# A nanobody interface with Group-specific protein

The target is Group-specific protein.

Target sequence: MIPAQVQVSIDEKAVQKFIEGELEKQINQQLLLVDINKLSELTCMSVRYLEEEILRDPRIRVHERKKNRKRWWLAQPTFKAIEEIVSEW

Starting nanobody sequence: QVQLQESGGGSVQAGGSLKLSCAASGRILSILTMGWFRQAPGQDREFVATIFWNGKTAYADSVKGRFTISRDNAKNTGYLQMNSLKPEDTAVYYCAALARLADDPDIYTHYWGQGTQVTVSS

The predicted pose of the binder on its target:
């Protein structure tokens, strides 16, 4: 029988590494802010199409944030609004 | 946790066809978009095609008329029919999806597949 102290230590490190790995994946996959290029990538819409057909919608504009001549959007509310807009097509 | 599994890649002669599949697994509420990107050696990953949950599509200019994207929402699977293939279509093709999960229904997360090689010989 392996001593309980050794087994507990090994289990704790493995669990911690797994949790850290899962948190890192969530951070990398969940964006807080998106710029126009990331939004183009995620939606597979051209920058021009986004500017002309999507980003002018009031449901999107309320999530826009500007800093130093750069535009950002709150990612999750914007995705929800895009879903609503696309539902109307 | 979502996993995207690509299949259907391989080698084909110019003018030939391939059909790629991307199966999404996990406790998925909805997939807003499924799409394909590709990367040739020494180049940036480029957009190929996307399909929204309601069936609307978009394509890169370089593949319009030759590629057709589709999805089966019941199976959470996307497909890319690639016709009239050219040597410049040679790349690793990556599936991507923007999805909501049952565990976190207010959050959309972007997932990538591992990629599948497509090689088109002249």
């Amino acid at each position: 029988m392996i001593p309980a102290q050794v087994q507990v230590s090994i289990d704790e490190k493995a669990v911690q590494k797994f949790i850290e790995g899962e948190l890192e994946k969530q951070i990398n996959q969940q964006l807080l802010l998106v710029d126009i290029n990331k939004l183009s990538e995620l939606t597979c819409m051209s920058v021009r199409y986004l500017e002309e057909e999507i980003l002018r919608d009031p449901r999107i504009r309320v999530h826009e944030r500007k800093k130093n001549r750069k535009r950002w959007w709150l990612a999750q509310p914007t995705f929800k609004a895009i879903e609503e807009i696309v539902s109307e097509w | 946790q979502v996993q995207l599994q690509e299949s259907g890649g391989g080698s084909v002669q110019a003018g030939g066809s391939l059909k790629l599949s991307c199966a999404a697994s996990g406790r998925i509420l909805s997939i807003l978009t499924m799409g394909w990107f590709r990367q040739a050696p020494g180049q940036d990953r480029e957009f190929v095609a996307t399909i929204f949950w309601n069936g609307k599509t978009a394509y890169a200019d370089s593949v319009k008329g030759r590629f057709t994207i589709s999805r089966d929402n019941a199976k959470n699977t996307g497909y890319l029919q690639m016709n009239s293939l050219k040597p410049e279509d040679t790349a690793v093709y990556y599936c991507a999806a923007l999805a909501r999960l049952a565990d976190d229904p207010d959050i959309y997360t972007h997932y990538w597949g591992q990629g599948t090689q497509v090689t088109v010989s002249s």

All structures and binding outcomes described here come from computation, and none has been measured.

## CDR3 and the neighbouring loops

In round 1, K56R+Y108L is predicted to hinder binding. The changes, numbered sequentially along the chain, lengthen a basic side chain in the binder's CDR2 and remove an aromatic ring from CDR3. Neither the starting design nor the variant is placed reliably on the target, so contacts cannot explain the difference.

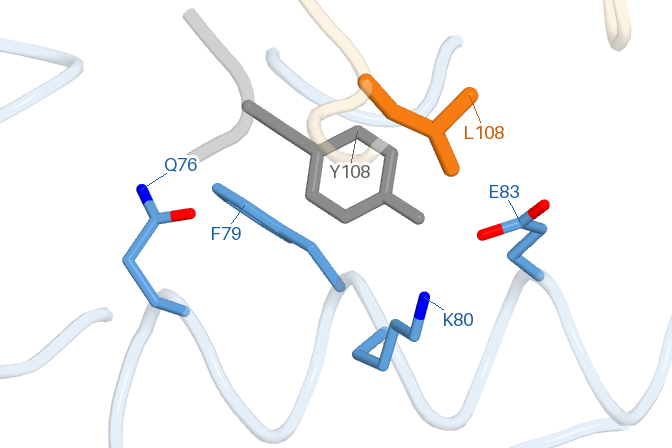
Y108L is shown near target Q76, F79, K80 and E83, with the old side chain gray, the new one orange and target residues blue. Each close-up shows one of several predicted models, with close polar atoms joined by dashes; only those that persist from model to model count as bonds in the text.

In round 2, the binder bearing D106T+Y108H is expected to engage the target less tightly than the starting design does. CDR3 gives up a negative charge and trades its tyrosine for a smaller, more polar ring. The binding mode remains uncertain.

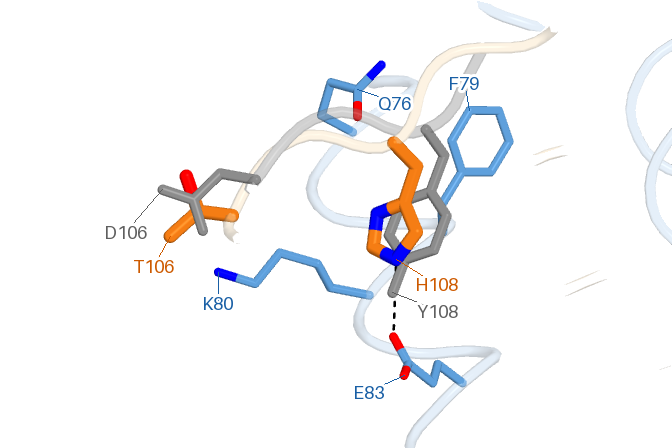
D106T+Y108H is shown with target Q76, F79, K80 and E83.

Relative to the starting design, L32R+T33L in round 3 makes a poorer predicted binder. In CDR1, a hydrophobic residue becomes charged and its neighbour loses a hydroxyl, but there is no dependable complex in which to judge either change.

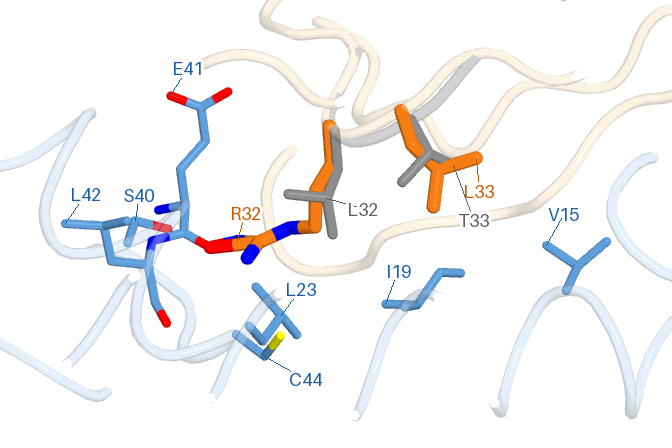
L32R+T33L is shown with target V15, I19, L23, S40, E41, L42 and C44, the old binder overlaid on the new pose.

Round 4, N54E+Y111W, is computed to reduce affinity. It adds an acid to CDR2 and a larger ring to the end of CDR3, and the model again settles on no clear arrangement.

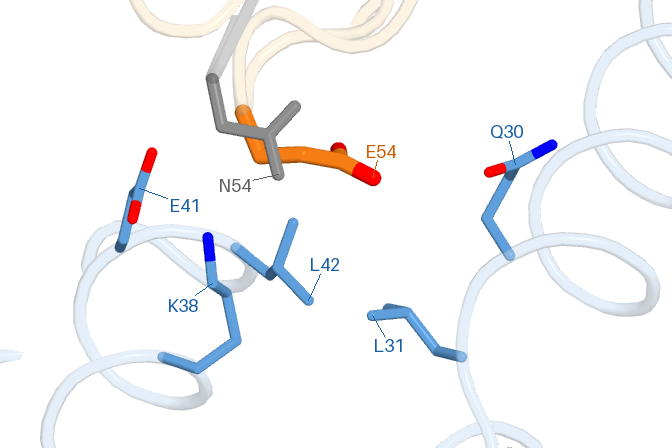
N54E is shown with target Q30, L31, K38, E41 and L42, the old binder overlaid on the new pose.

Swapping in I107Q+Y108R in round 5 is expected to leave a weaker binder. Adjacent hydrophobic side chains of CDR3 become polar or charged, with no trustworthy contacts to account for the result.

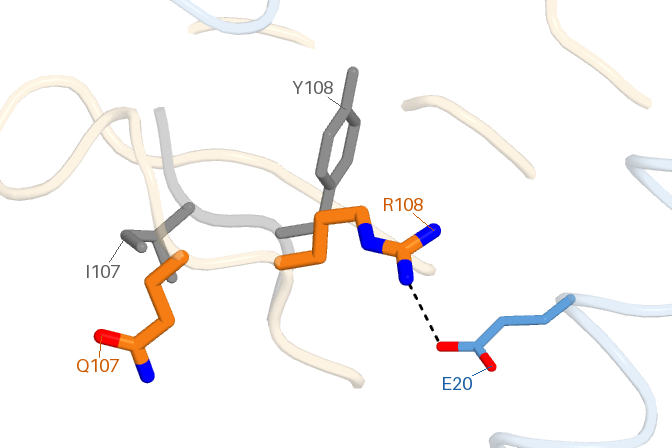
I107Q+Y108R is shown with target E20, the old binder overlaid on the new pose.

In round 6, L98V+R100A is predicted to hinder binding. Both changes shorten CDR3 side chains, one also removing a positive charge, and the complex stays unresolved. The starting sequence remains the best design so far.

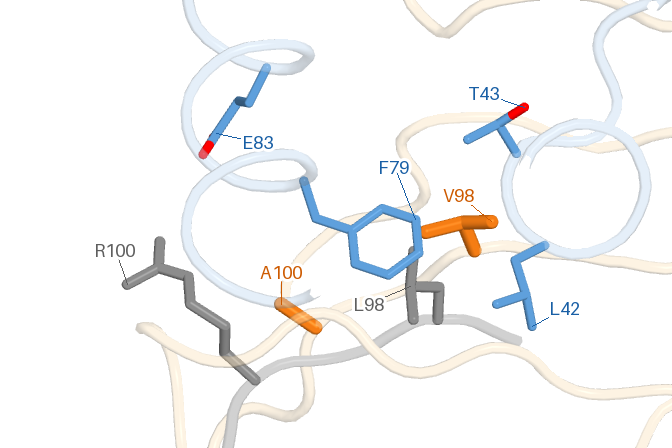
L98V+R100A is shown with target L42, T43, F79 and E83.

## CDR2 and the base of CDR3

In round 7, the binder bearing A58D+H110N is predicted to engage the target far more tightly than the starting design does. A well-defined complex now appears. In CDR2, D58 forms a hydrogen bond with target S46 and a salt bridge with target R48, and lies against target Y49. In CDR3, N110 hydrogen-bonds to the backbone of target E41 and L42 and rests on L42.

A carboxylate suits a site offering both a hydroxyl and a positive charge, neither of which alanine can pair with. The short amide of asparagine is likewise a natural partner for exposed backbone. The changes may secure separate parts of the interface, although their individual shares are unknown. Both are carried forward in the new best design so far.

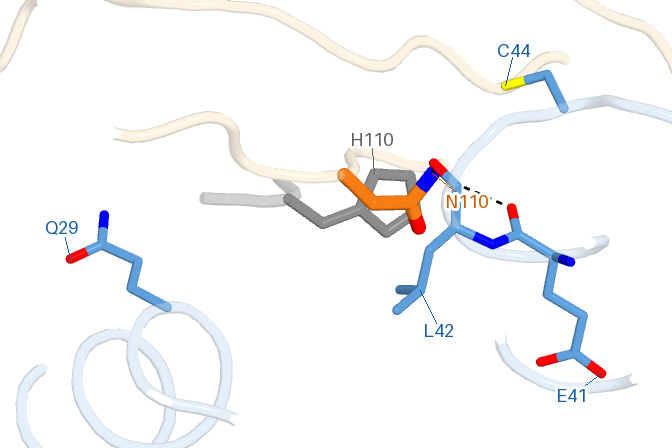
H110N is shown with target Q29, E41, L42 and C44.

Relative to the best design so far, T33N+D58P in round 8 makes a far poorer predicted binder. The CDR1 residue T33 hydrogen-bonds to the backbone of target T43, a bond that asparagine may not reproduce with its different reach. Proline at binder position 58 has no carboxylate for target S46 and R48, and it also constrains the backbone. The variant has no reliable placement, and either change could be responsible.

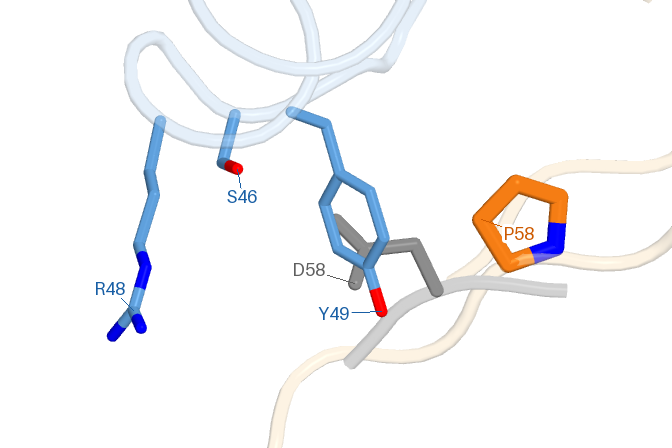
D58P is shown with target S46, R48 and Y49.

Round 9, W53Y+N110S, is computed to reduce affinity greatly. Before the changes, W53 in CDR2 covers target V86 and S87, while binder N110 reaches the backbone of target E41 and L42. Afterwards the complex is no longer well defined. Serine can form hydrogen bonds but may be too short to make these ones; the effect of the smaller ring at 53 cannot be separated from this.

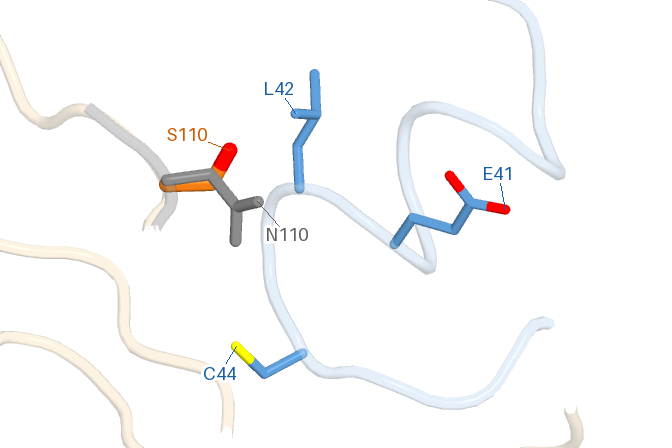
N110S is shown with target E41, L42 and C44, the variant overlaid on the earlier design's pose.

## Aromatic and polar contacts across the interface

Swapping in D58F+Y108N in round 10 is expected to leave a much weaker binder. Binder Y108 lies along a target helix, contacting F79, K80 and E83, with one hydrogen bond to E83 and another, through backbone, to Q76. Asparagine offers little of that broad surface, while phenylalanine at binder position 58 cannot pair with the charge of target R48. Losses at both sites plausibly explain why the model can no longer place the binder.

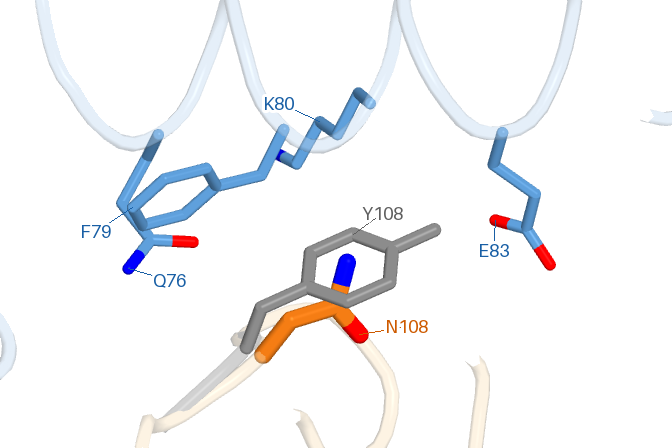
Y108N is shown with target Q76, F79, K80 and E83, the variant overlaid on the earlier design's pose.

In round 11, Y59F+Y108L is predicted to hinder binding severely. Here the complex persists, so the losses can be followed. Position 59 in CDR2 only grazes target R48, whether it is tyrosine or phenylalanine. Binder L108 keeps the backbone hydrogen bond to target Q76 and the contact with F79, but no longer reaches K80 or bonds to or touches E83. Its neighbour I107 also loses contact with target Q76. The contacts point to position 108 as the likelier cause, suggesting that hydrophobicity without the breadth of a ring is insufficient there.

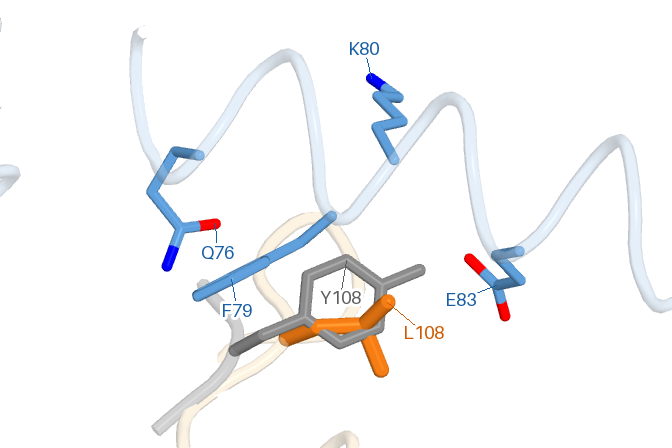
Y108L is shown with target Q76, F79, K80 and E83.

In round 12, the binder bearing N54I+N110Y is expected to engage the target far less tightly than the best design so far does. Both asparagines hydrogen-bond to target backbone, N54 in CDR2 at V86 and N110 at E41 and L42. Isoleucine has no polar group to offer, and tyrosine carries its hydroxyl much farther out on a bulky ring. No dependable complex remains, consistent with a need for a compact polar residue at one or both positions.

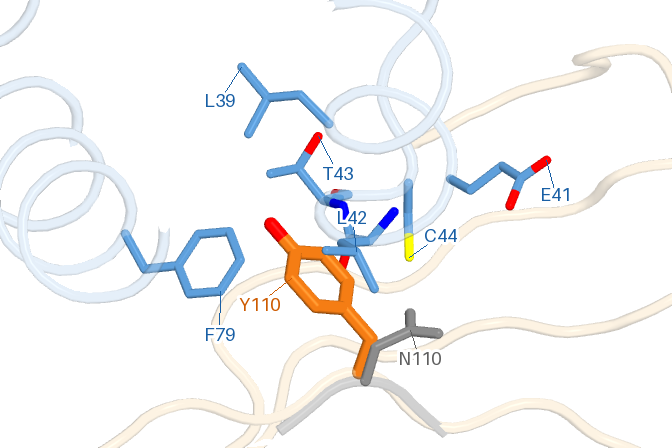
N110Y is shown with target L39, E41, L42, T43, C44 and F79, the variant overlaid on the earlier design's pose.

Relative to the best design so far, F52Y+K56R in round 13 makes a much poorer predicted binder. In CDR2, F52 sits among target M45, Y49, V86 and W89, and K56 lies against W89. Although both changes are conservative, the binding mode becomes uncertain. An added hydroxyl may be hard to accommodate in this hydrophobic cluster, but the arginine could also contribute.

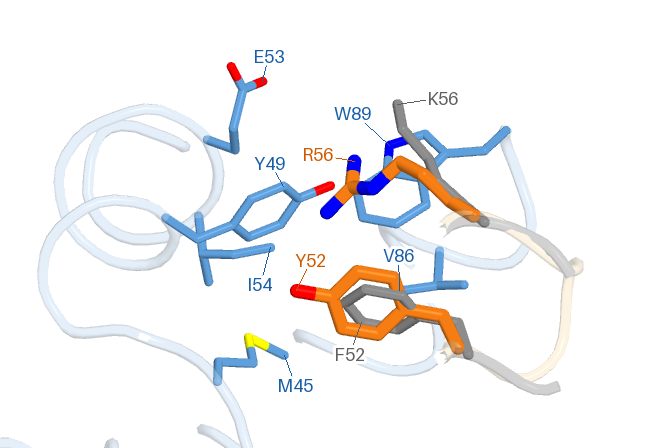
F52Y+K56R is shown with target M45, Y49, E53, I54, V86 and W89, the variant overlaid on the earlier design's pose.

Round 14, R100E+D106T, is computed to reduce affinity sharply. In CDR3, R100 forms a salt bridge with target E83, whereas D106 only brushes target Q76 and K80. The variant cannot be positioned with confidence. Charge reversal is the more plausible cause, since it would replace an attraction to E83 with a repulsion.

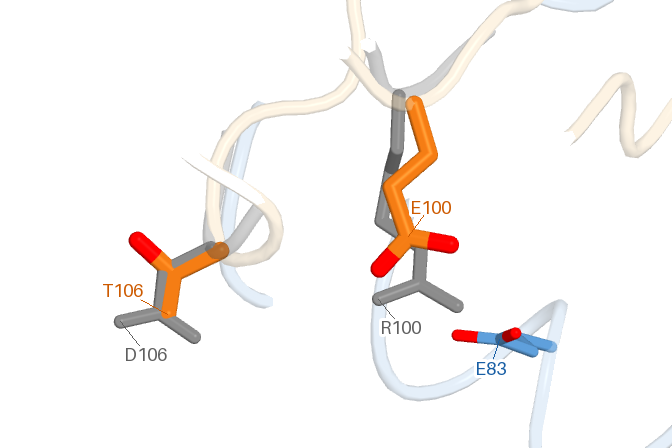
R100E+D106T is shown with target E83, the variant overlaid on the earlier design's pose.

Swapping in F52A+L98V in round 15 is expected to leave a far weaker binder. Alanine removes the binder ring that contacts target M45, Y49, V86 and W89, and valine shortens the CDR3 residue that rests on target T43 and F79. The complex loses definition, perhaps because hydrophobic space is left unfilled. Together with round 13, this suggests that binder position 52 is sensitive to both size and polarity, though neither round changes it alone.

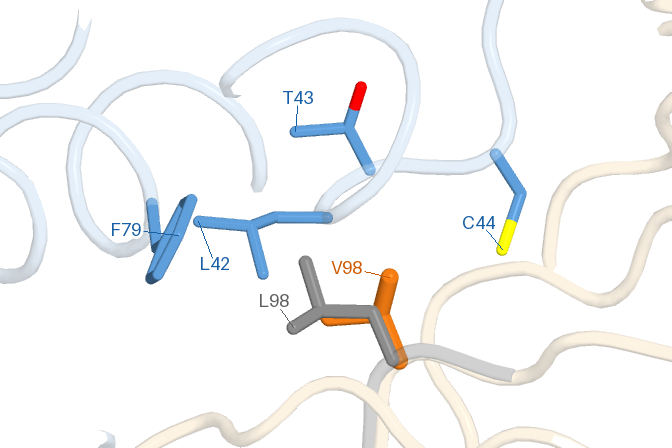
L98V is shown with target L42, T43, C44 and F79, the variant overlaid on the earlier design's pose.

## The interface margins and CDR3

In round 16, W53L+T109S is predicted to help binding. Binder W53 touches target V86 and S87, but L53 makes no lasting contact, and position 109 in CDR3 makes none before or after. The gains arise elsewhere: binder L32 now rests on target V86, and the framework residue R45 forms a salt bridge with target E41. Binder N54 exchanges its hydrogen bond to the backbone of target V86 for packing against that residue.

Removing the bulky tryptophan may let neighbouring residues settle around target V86. Round 9 also shrinks this side chain and fares badly in the model, but alters binder N110 at the same time. An effect of T109S on the shape of CDR3 is equally possible. Both changes are kept, giving a new best design so far.

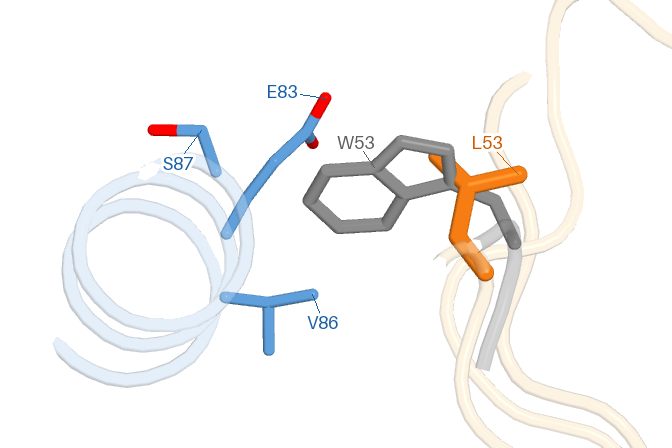
W53L is shown with target E83, V86 and S87.

In round 17, the binder bearing Y59H+Y108W is predicted to engage the target about as tightly as the best design so far does. Binder H59 loses the marginal contact with target R48, and framework K64 no longer lies close to that like-charged residue. Binder W108 retains the backbone hydrogen bond to target Q76 and the packing on F79, K80 and E83, but lacks the hydrogen bond to E83. Set beside leucine in round 11, this suggests that a broad aromatic surface matters more than the tyrosine hydroxyl. The changes are not retained.

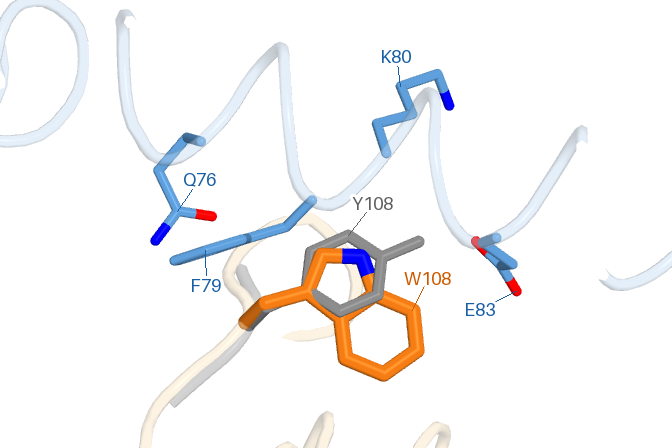
Y108W is shown with target Q76, F79, K80 and E83.

Relative to the best design so far, D58P+N110Q in round 18 makes a far poorer predicted binder. Proline again removes the group that pairs with target S46 and R48. Binder N110, which by now bonds to the backbone of target L42 alone and rests on that residue, becomes an amide longer by one methylene. The model finds no reliable complex, but because D58P is also present, the round cannot show whether glutamine alone would be tolerated.

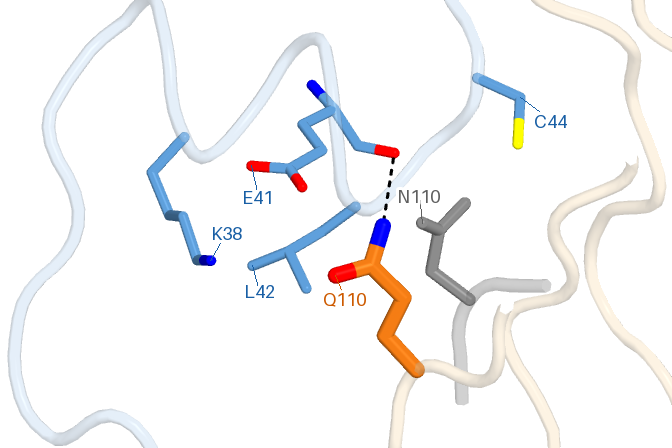
N110Q is shown with target K38, E41, L42 and C44.

Round 19, S30K+A97F, is computed to leave affinity roughly unchanged. In CDR1, lysine turns a glancing contact with target E83 into a salt bridge. In CDR3, phenylalanine only skims target C44, as alanine does. Meanwhile binder N54 loses its packing on target V86, binder I107 leaves target Q76, and binder K64 is no longer near target R48. The gains and losses may cancel, or a further salt bridge may add little where binder R100 already pairs with E83. These changes are also set aside.

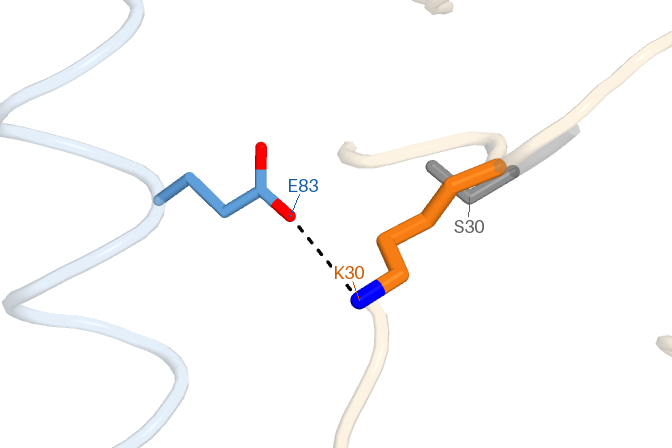
S30K is shown with target E83.

## What the target wants from a binder

The best design overall is that of round 16, carrying W53L+A58D+T109S+H110N. It is predicted to bind far better than the starting design, through a confidently modelled interface.

Final sequence: QVQLQESGGGSVQAGGSLKLSCAASGRILSILTMGWFRQAPGQDREFVATIFLNGKTDYADSVKGRFTISRDNAKNTGYLQMNSLKPEDTAVYYCAALARLADDPDIYSNYWGQGTQVTVSS

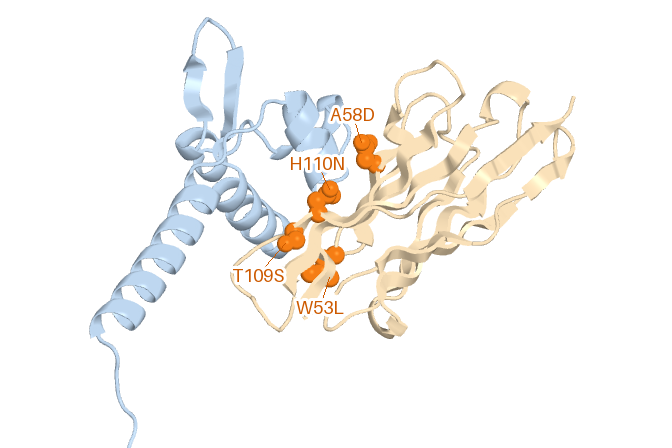
The whole final complex is shown with the target pale blue, the binder pale orange and the side chains that differ from the start as orange spheres.

Because every round pairs changes, preferences at single positions remain inferences. Along target residues 41 to 49, the predictions favor short, well-placed polar side chains: binder D58 for target S46 and R48, N110 for the backbone of target L42, and T33 and T50 for the backbone of target T43 and C44. The binder framework adds a salt bridge from R45 to target E41, and packing from F37, F47 and W112.

On the hydrophobic surfaces, the predictions favor phenylalanine at binder position 52, among target M45, Y49, V86 and W89, with binder L32 on target I82 and V86, and binder L98 on target T43 and F79. The target helix carrying F79, K80 and E83 appears to want a large aromatic residue, tyrosine or tryptophan, at binder position 108 and a positive charge at 100. Binder position 53 need not touch the target, and positions 30, 59 and 97 appear tolerant.

The predictions argue against removing the acid at binder position 58, replacing the asparagine at 110, reversing the charge at 100, shrinking the ring at 108, or making position 52 smaller or more polar.